User: A long helix has to lie across a patch that is mostly greasy strand, but the rim carries charged side chains and exposed backbone. How does a small binder satisfy both? The target is a bacterial flavin reductase like domain-containing protein, and the binder is a 73-residue minibinder.
Target sequence: MARFPAGVTIVTTRSAGGTLHGFTASSFSALSLDPPLVLVCLDQGADCFPAFTAAERFVVNIATPAHAKLAMRFATKGEDKFAHGSFESDEGGHPILPDAAAVIRCELEQAIPGGDHVILIGRVHDARVGSGKPVMWYRGDFLHLGQSVT
Starting binder: MSKIEKIQKVLISILKDYSDIIVEQAEKEFDLSGETLDYLADLRAELFNEKNPPNDQLKYFQWTEQVHFILSN

Predicted starting complex, target first:
């Protein structure tokens, strides 16, 4: 049985032409602490695939329970992903979720083909924690601390 | 504190938060014994020791493998 929760992230970038791109990843890994590297996997069939493989930088936004609908939108092909949500921009115009549980700002270190996905390895140049706690994806539902008391 | 140390601290904090969620779900779903919960808590405390933070992803994977093993039995 696949009974292990996966962290939910919203991964964002800006292409050279100024277009914003993003996708939802449940493949996030803290790959290395020294140097600080993270990874996420992106489906090669995703509309944003060319943008992320050509990107110099990207942001990994650790989703909270409040971001559940936004995460579903960023997982859905054909959605107007940036029409909703309270995104801010970093100094390079990259979208950031200011209320994410954490914001991890990366330079693209390597894009490694992995079958029908690409592994995006990010070298972290900045990271901060937010006020919220993260959400995980488990057996078709979002999972977070204390959800059973409601 | 250096820039790299601040980044490392954030990454460790994210892993710790995820580990809290994983343990809480396992406690609810699998009716784990107090001895098993103590064992997982000891391993997690060693992993997230503030004076000796994890120095690679391997220690986190070892902890997740122990959780997977417990959940499979």
């Amino acid at each position: 049985m696949a009974r292990f929760p996966a962290g939910v992230t919203i991964v964002t970038t800006r292409s050279a032409g100024g277009t914003l791109h993003g996708f939802t990843a449940s493949s996030f890994s803290a790959l290395s602490l020294d140097p600080p590297l993270v990874l996420v996997c992106l489906d090669q069939g995703a509309d944003c695939f060319p943008a992320f493989t050509a990107a110099e930088r990207f942001v990994v936004n650790i989703a909270t329970p409040a971001h559940a609908k936004l995460a579903m939108r960023f997982a859905t092909k054909g959605e107007d992903k940036f029409a909703h949500g309270s995104f801010e921009s970093d100094e390079g115009g990259h979208p950031i979720l200011p209320d994410a549980a954490a914001v991890i700002r990366c330079e693209l270190e390597q894009a490694i083909p992995g079958g029908d996905h690409v592994i995006l390895i990010g070298r972290v140049h900045d990271a901060r924690v937010g006020s919220g706690k993260p959400v995980m994806w488990y057996r078709g539902d979002f999972l977070h601390l204390g959800q059973s008391v409601t | 504190m250096s820039k790299i140390e601040k980044i490392q601290k954030v990454l460790i904090s994210i892993l710790k938060d995820y580990s809290d969620i994983i343990v809480e779900q396992a406690e609810k779903e699998f009716d784990l014994s107090g001895e098993t919960l103590d064992y997982l808590a000891d391993l997690r405390a060693e992993l997230f020791n503030e004076k000796n933070p994890p120095n690679d992803q391997l220690k986190y994977f070892q902890w997740t493998e122990q959780v997977h093993f417990i959940l499979s039995n």

Reply: Mostly by sorting its side chains. In the starting model, helix 1 of the binder turns I7, V10, I14, Y18 and I22 toward the target's greasy surface, which includes V8, I62, I104 and M136. Polar residues such as K3, D17, E24 and E29 work the rim, and helix 3 adds contacts around the target's F4 and A30. Everything here, structures and outcomes alike, is computed by modelling the complexes and scoring their interfaces; nothing has been measured.

User: Start in the middle of helix 1. What about Y18R with E24D?

Reply: Y18 lies against the target's G7, F28, P134 and M136, while E24 rests on L145 and hydrogen-bonds to the backbone of G146. The variant underperforms the starting design by a wide margin in silico, and the model finds no trustworthy placement for either new side chain. A likely reason is that arginine brings charge to a greasy pocket, though E24D changes too and could share the blame.

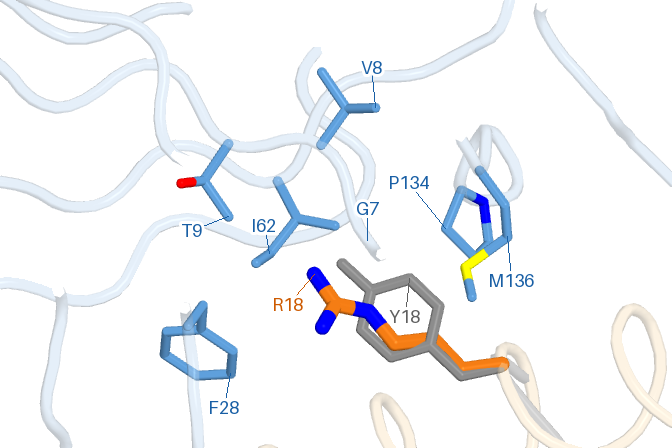
Y18R on the binder, with the old side chain gray, the new one orange and the target's residues blue, including G7, F28, P134 and M136. In every panel, a dashed line is a polar contact in that particular model; the discussion ignores those that don't recur across predictions.

User: Then keep the ring: Y18F, together with Q25D and K28R?

Reply: Q25 packs against the target's Y138 and L143, and K28 only grazes Q147. Predicted affinity falls steeply, again without a reliable pose. Phenylalanine keeps the aromatic ring, so the new acid at 25, facing a largely nonpolar spot, may matter more. That is a guess, because the changes arrive together.

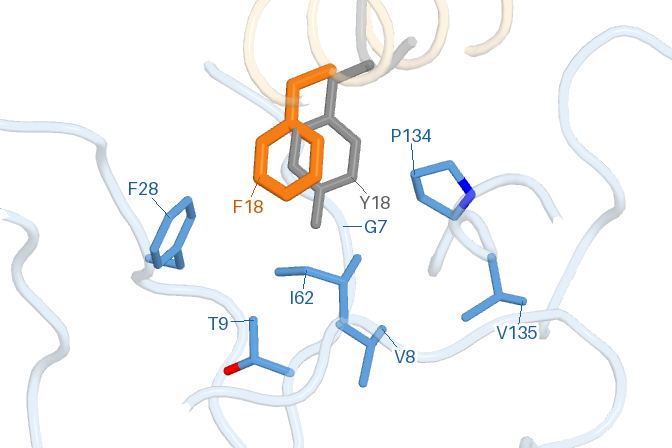
Y18F on the binder, near the target's G7, F28, I62 and P134.

User: Closer to the start of the helix, what do K3G and I12V do?

Reply: K3 hydrogen-bonds to the backbone of the target's H125, and I12 packs on L33. This variant is level with the starting design. V12 still packs on L33; G3 has no side chain to reach out with, but the binder's K6 now forms a salt bridge with the target's D126. That new link may offset the lost one, along with P54's lost contact with L33.

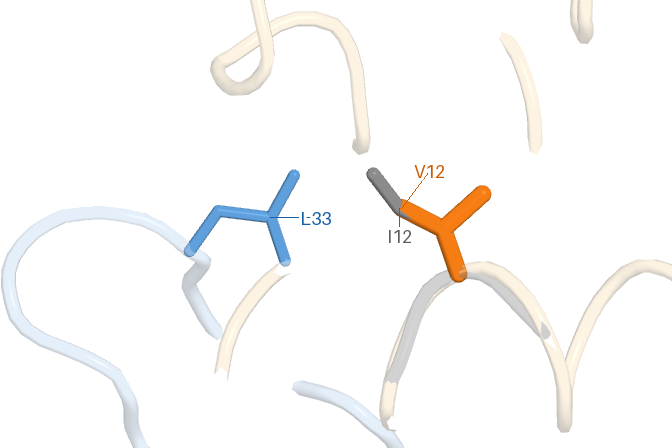
I12V on the binder, beside the target's L33.

User: Position 12 could also go larger while 18 goes smaller: I12F with Y18V?

Reply: The old pair is I12 on the target's L33 and Y18 among G7, F28, P134 and M136. In silico the variant underperforms badly, and its pose can't be trusted. Valine is much smaller than tyrosine and has no ring, so it probably leaves the pocket underfilled; whether F12 also hurts can't be separated out.

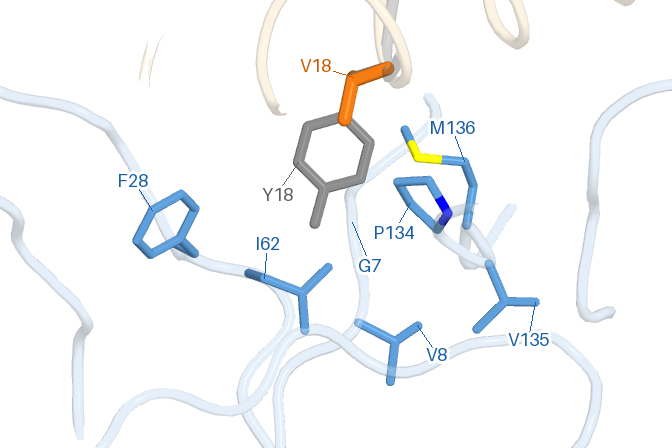
Y18V on the binder, facing the target's G7, F28, P134 and M136.

User: Try Y18F again, this time with E29I.

Reply: E29 sits near the end of helix 1, hydrogen-bonding to the target's Y138 and pairing with R139 in a salt bridge. Predicted affinity falls, though not drastically. F18 keeps all of tyrosine's neighbors and adds I62, whereas I29 keeps only its packing on Y138. The likelier cost is therefore the lost polar link and charge pairing at 29, but the variant doesn't prove it.

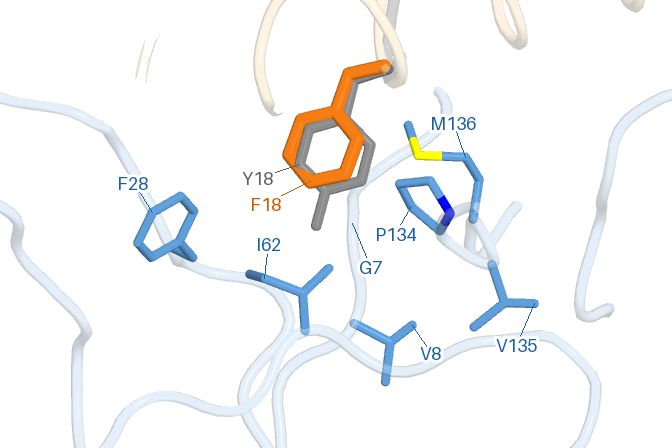
Y18F on the binder, near the target's G7, F28, I62, P134 and M136.

User: What if charge goes in at two places, I12K and Y18R, with F30W in the loop after the helix?

Reply: I12 and Y18 make the contacts already described, and F30 has no steady contact with the target. The variant falls far behind in silico, with no dependable pose. Placing positive charge at two greasy positions is the plausible problem, although the model can't say how much each change contributes.

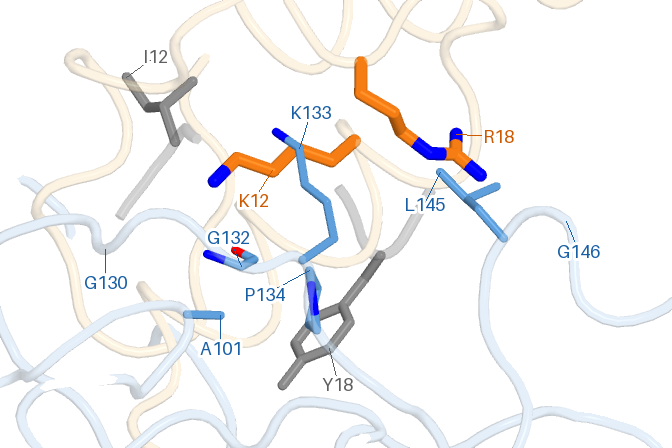
Y18R and I12K on the binder, laid onto the earlier design's pose, with the target's K133, P134 and L145 among the residues drawn.

User: Move to helix 3. How do E65Q and H68F fare?

Reply: H68 packs on the target's F4, while E65 has no steady contact. Here the variant outperforms the starting design in silico, so both changes carry forward. F68 now reaches F4, P5 and Y138, and Q65 just brushes F4. Aromatic, uncharged phenylalanine seems to suit this greasy corner, even though I22 and V67 lose their contacts with F4 and P54 loses L33. The two changes aren't tested apart.

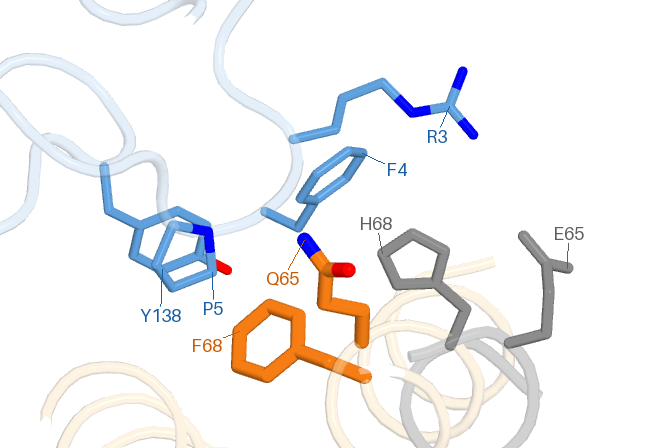
H68F and E65Q on the binder, around the target's F4, P5 and Y138.

User: With those in place, consider Y18W, L37K and I70E.

Reply: Y18 still touches the target's G7, F28, P134 and M136; L37 and I70 touch nothing on the target. Predicted affinity rises again, and this becomes the running best. W18 keeps the old neighbors and adds I62, which fits a larger aromatic surface in a greasy pocket. K37 and E70 remain away from the target, so any effect they have would be indirect, and the gain can't be pinned on tryptophan alone.

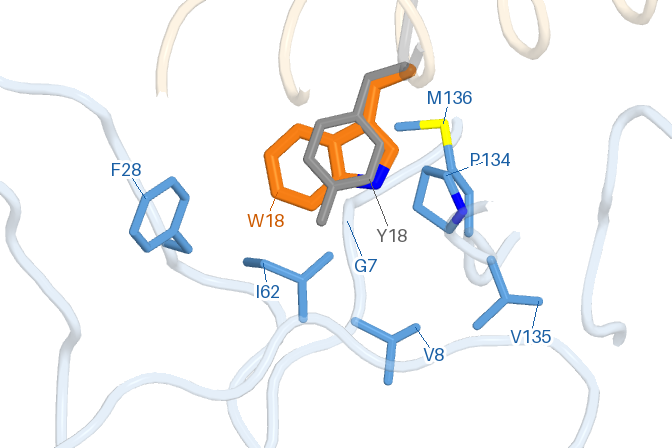
Y18W on the binder, against the target's G7, F28, I62, P134 and M136.

User: Next door, what does S19H do by itself?

Reply: S19 makes no steady contact with the target. Even so, the variant outperforms the running best in silico and replaces it. H19 doesn't touch the target either. The differences appear on helix 3, where N55 now packs on D34 and hydrogen-bonds to its backbone, and L58 packs on S32. How a change at 19 leads to that, the contacts don't explain.

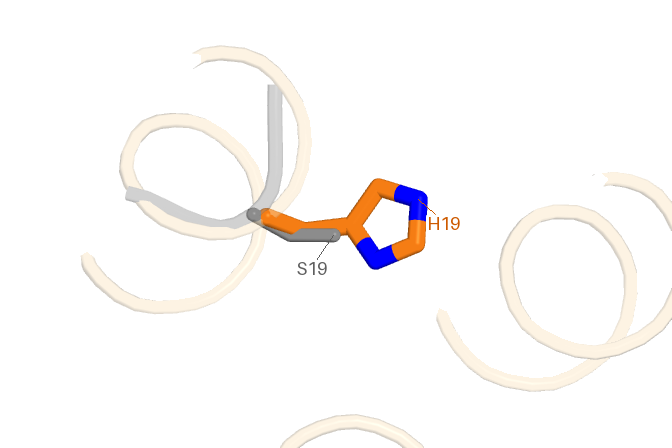
S19H on the binder, with no target residue close enough to be drawn.

User: Now some subtle reshaping: L15I and I21V?

Reply: L15 lightly touches the target's A30 and L33, and I21 packs on M136, L143, H144 and L145. The variant underperforms the running best by a large margin. Yet V21 loses only H144, and I15 still brushes A30. Valine is smaller than isoleucine, so some packing is presumably lost, but the listed contacts look too similar to account for so large a drop.

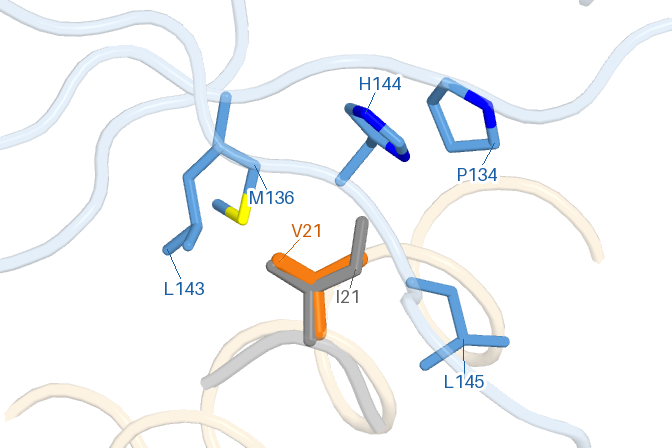
I21V on the binder, near the target's M136, L143, H144 and L145.

User: Does tryptophan at 18 matter? Take W18Y with Q25I.

Reply: W18 covers the target's G7, F28, I62, P134 and M136; Q25 packs on Y138 and L143. In silico this variant ties with the running best. Y18 gives up I62, while I25 picks up P5 and keeps its old partners. A greasier residue at 25 may make up for a smaller ring at 18, but N55 also loses its backbone hydrogen bonds to L33 and D34, so the balance is uncertain.

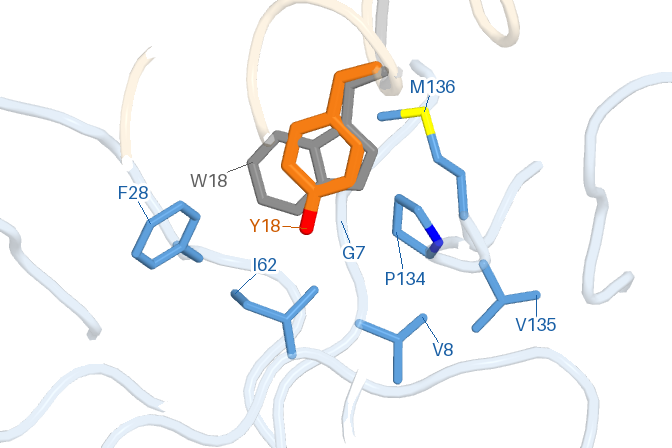
W18Y on the binder, with the target's G7, F28, I62, P134 and M136.

User: And E24N alone?

Reply: E24 packs on the target's L145 and hydrogen-bonds to the backbone of G146. Predicted affinity hardly moves. N24 still packs on L145 but loses the hydrogen bond, being shorter and uncharged. Because nothing else changes, this suggests the bond to G146 adds little in the model.

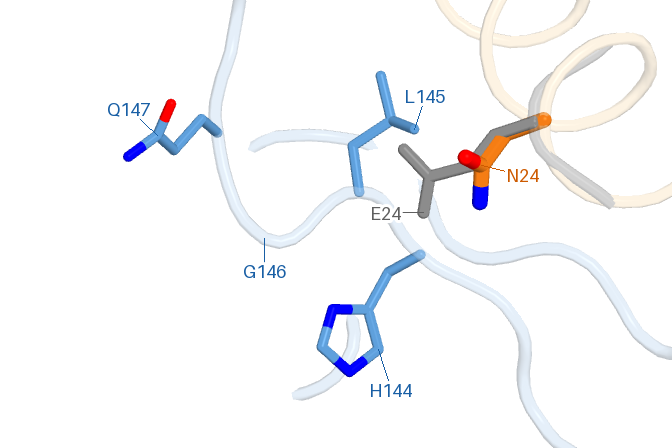
E24N on the binder, beside the target's L145 and G146.

User: Combine K3L, E29D and F69L.

Reply: K3 packs on the target's H125 and hydrogen-bonds to its backbone, E29 packs on Y138 and hydrogen-bonds to it, and F69 packs on F4. The variant underperforms the running best in silico. L3 can't hydrogen-bond through its side chain and merely skims H125; the shorter D29 keeps its hydrogen bond but not its packing; L69 stays on F4. N55 also loses its contacts with L33 and D34. Weaker polar reach at the rim is a reasonable suspect, with no single change isolated.

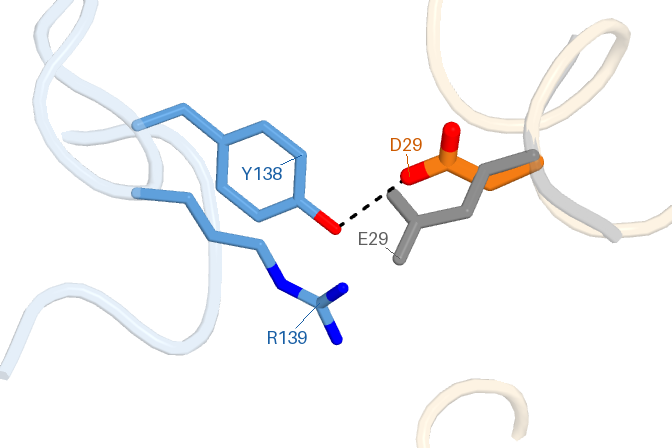
E29D on the binder, near the target's Y138 and R139.

User: What happens with S13P, a proline within helix 1?

Reply: S13 only skims the target's V129. As a single change, it lowers predicted affinity. P13 has no steady contact, and E24 loses L145, although W18 gains a hydrogen bond to the backbone of V135. Proline lacks the backbone NH that helices use, so strain in the helix is the probable cause rather than a lost contact at 13.

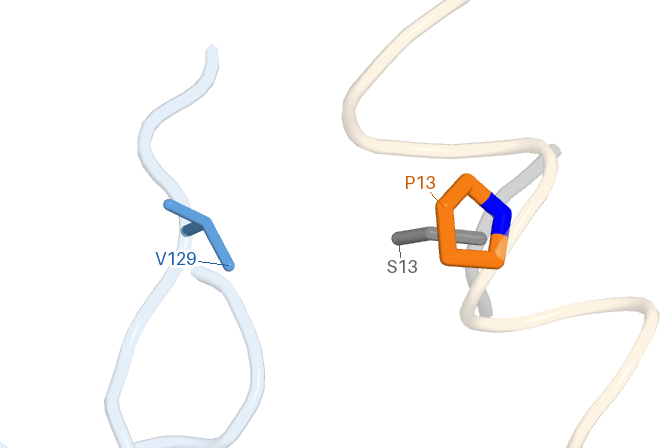
S13P on the binder, near the target's V129.

User: Now I7S, I22F and Q25D together.

Reply: I7 packs on the target's P36, V124, H125, D126 and A127; I22 on P5 and M136; Q25 on Y138 and L143. The variant trails the running best in silico. S7 keeps only P36 and V124, F22 adds F4, and D25 holds its old partners. W18 also loses I62, and K3 its bond to H125. Replacing a greasy side chain with small, polar serine may be the main cost, but D25 remains a possible contributor.

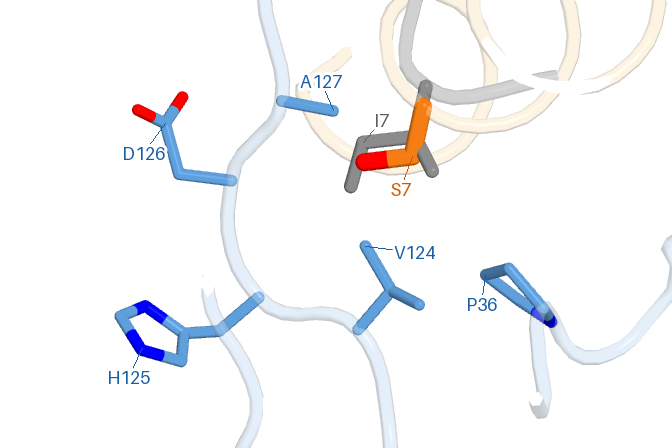
I7S on the binder, around the target's P36, V124, H125, D126 and A127.

User: Is the salt bridge at 17 needed? Consider D17G.

Reply: D17 pairs with the target's K133 and packs on P134. Without it, the variant performs about as well as the running best in silico. G17 merely skims P134, so the charge pairing is gone at no clear predicted cost. Salt bridges at an exposed rim often add little, since both partners are also comfortable in water.

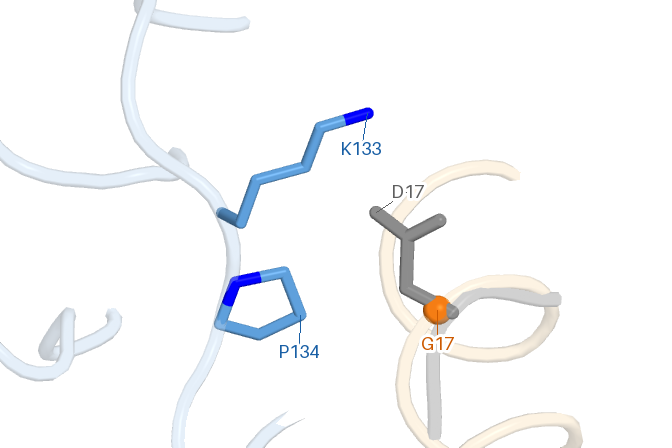
D17G on the binder, near the target's K133 and P134.

User: Then Q8Y, V10E and S72Q?

Reply: Q8 packs on the target's L33 and hydrogen-bonds to its backbone, V10 packs on A127, R128 and V129, and S72 scarcely meets R3. Predicted affinity falls despite new hydrogen bonds: Y8 to D34, E10 to the backbone of V129, and Q72 to Y138 and the backbone of R3. Meanwhile I7 loses A127 and I14 loses I62. Putting an acid where a greasy valine packed may disturb that core, though the changes can't be ranked.

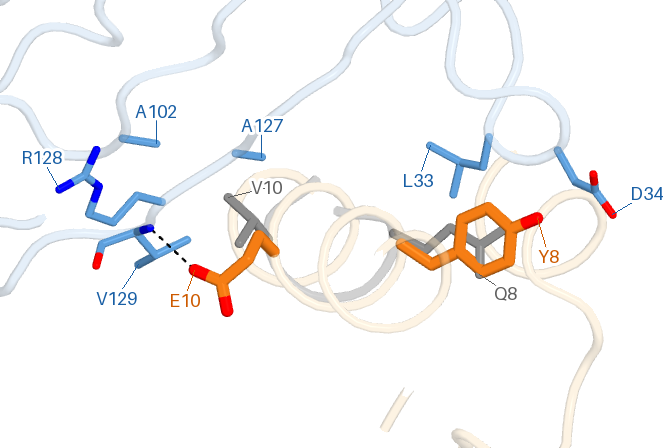
V10E and Q8Y on the binder, with the target's L33, D34, A127, R128 and V129.

User: So which design stands at the end?

Reply: The one carrying E65Q, H68F, Y18W, L37K, I70E and S19H. It outperforms the starting design by a large margin in silico, with a confidently predicted interface.
Final binder: MSKIEKIQKVLISILKDWHDIIVEQAEKEFDLSGETKDYLADLRAELFNEKNPPNDQLKYFQWTQQVFFELSN

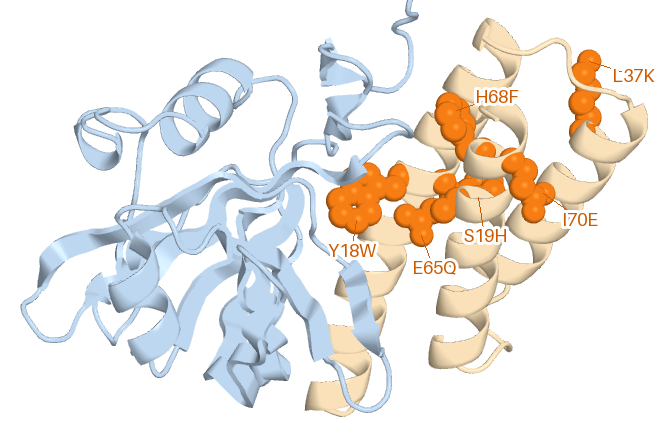
The whole final complex, with the target pale blue, the binder pale orange and the side chains that differ from the start shown as orange spheres.

User: What does this target want from a binder, then?

Reply: The predictions favor a greasy helix 1 with a large aromatic at 18, set among the target's G7, F28, P134 and M136. Tryptophan and tyrosine both look workable there; arginine and valine appear only in variants that fall far behind, and phenylalanine's two variants also lose, each with other changes. Keep I7, V10, I14 and I22 nonpolar, and be wary of altering L15 and I21 together. At 12, valine is tolerated beside L33, while lysine and phenylalanine remain doubtful.

At 25, glutamine or isoleucine looks safer than aspartate, which appears only in losing combinations. On helix 3, an aromatic at 68 suits F4, P5 and Y138, and N55 can reach the backbone of L33 and D34.

Around the rim, the model favors keeping glutamate at 29 near Y138, since isoleucine and aspartate both sit in weaker variants. K3 usefully reaches H125, but can be lost if other contacts compensate. D17 and E24 look replaceable, by glycine and asparagine respectively. Avoid proline at 13, which lowers predicted affinity on its own. And leave room for surprises: histidine at 19 helps in the model without touching the target at all.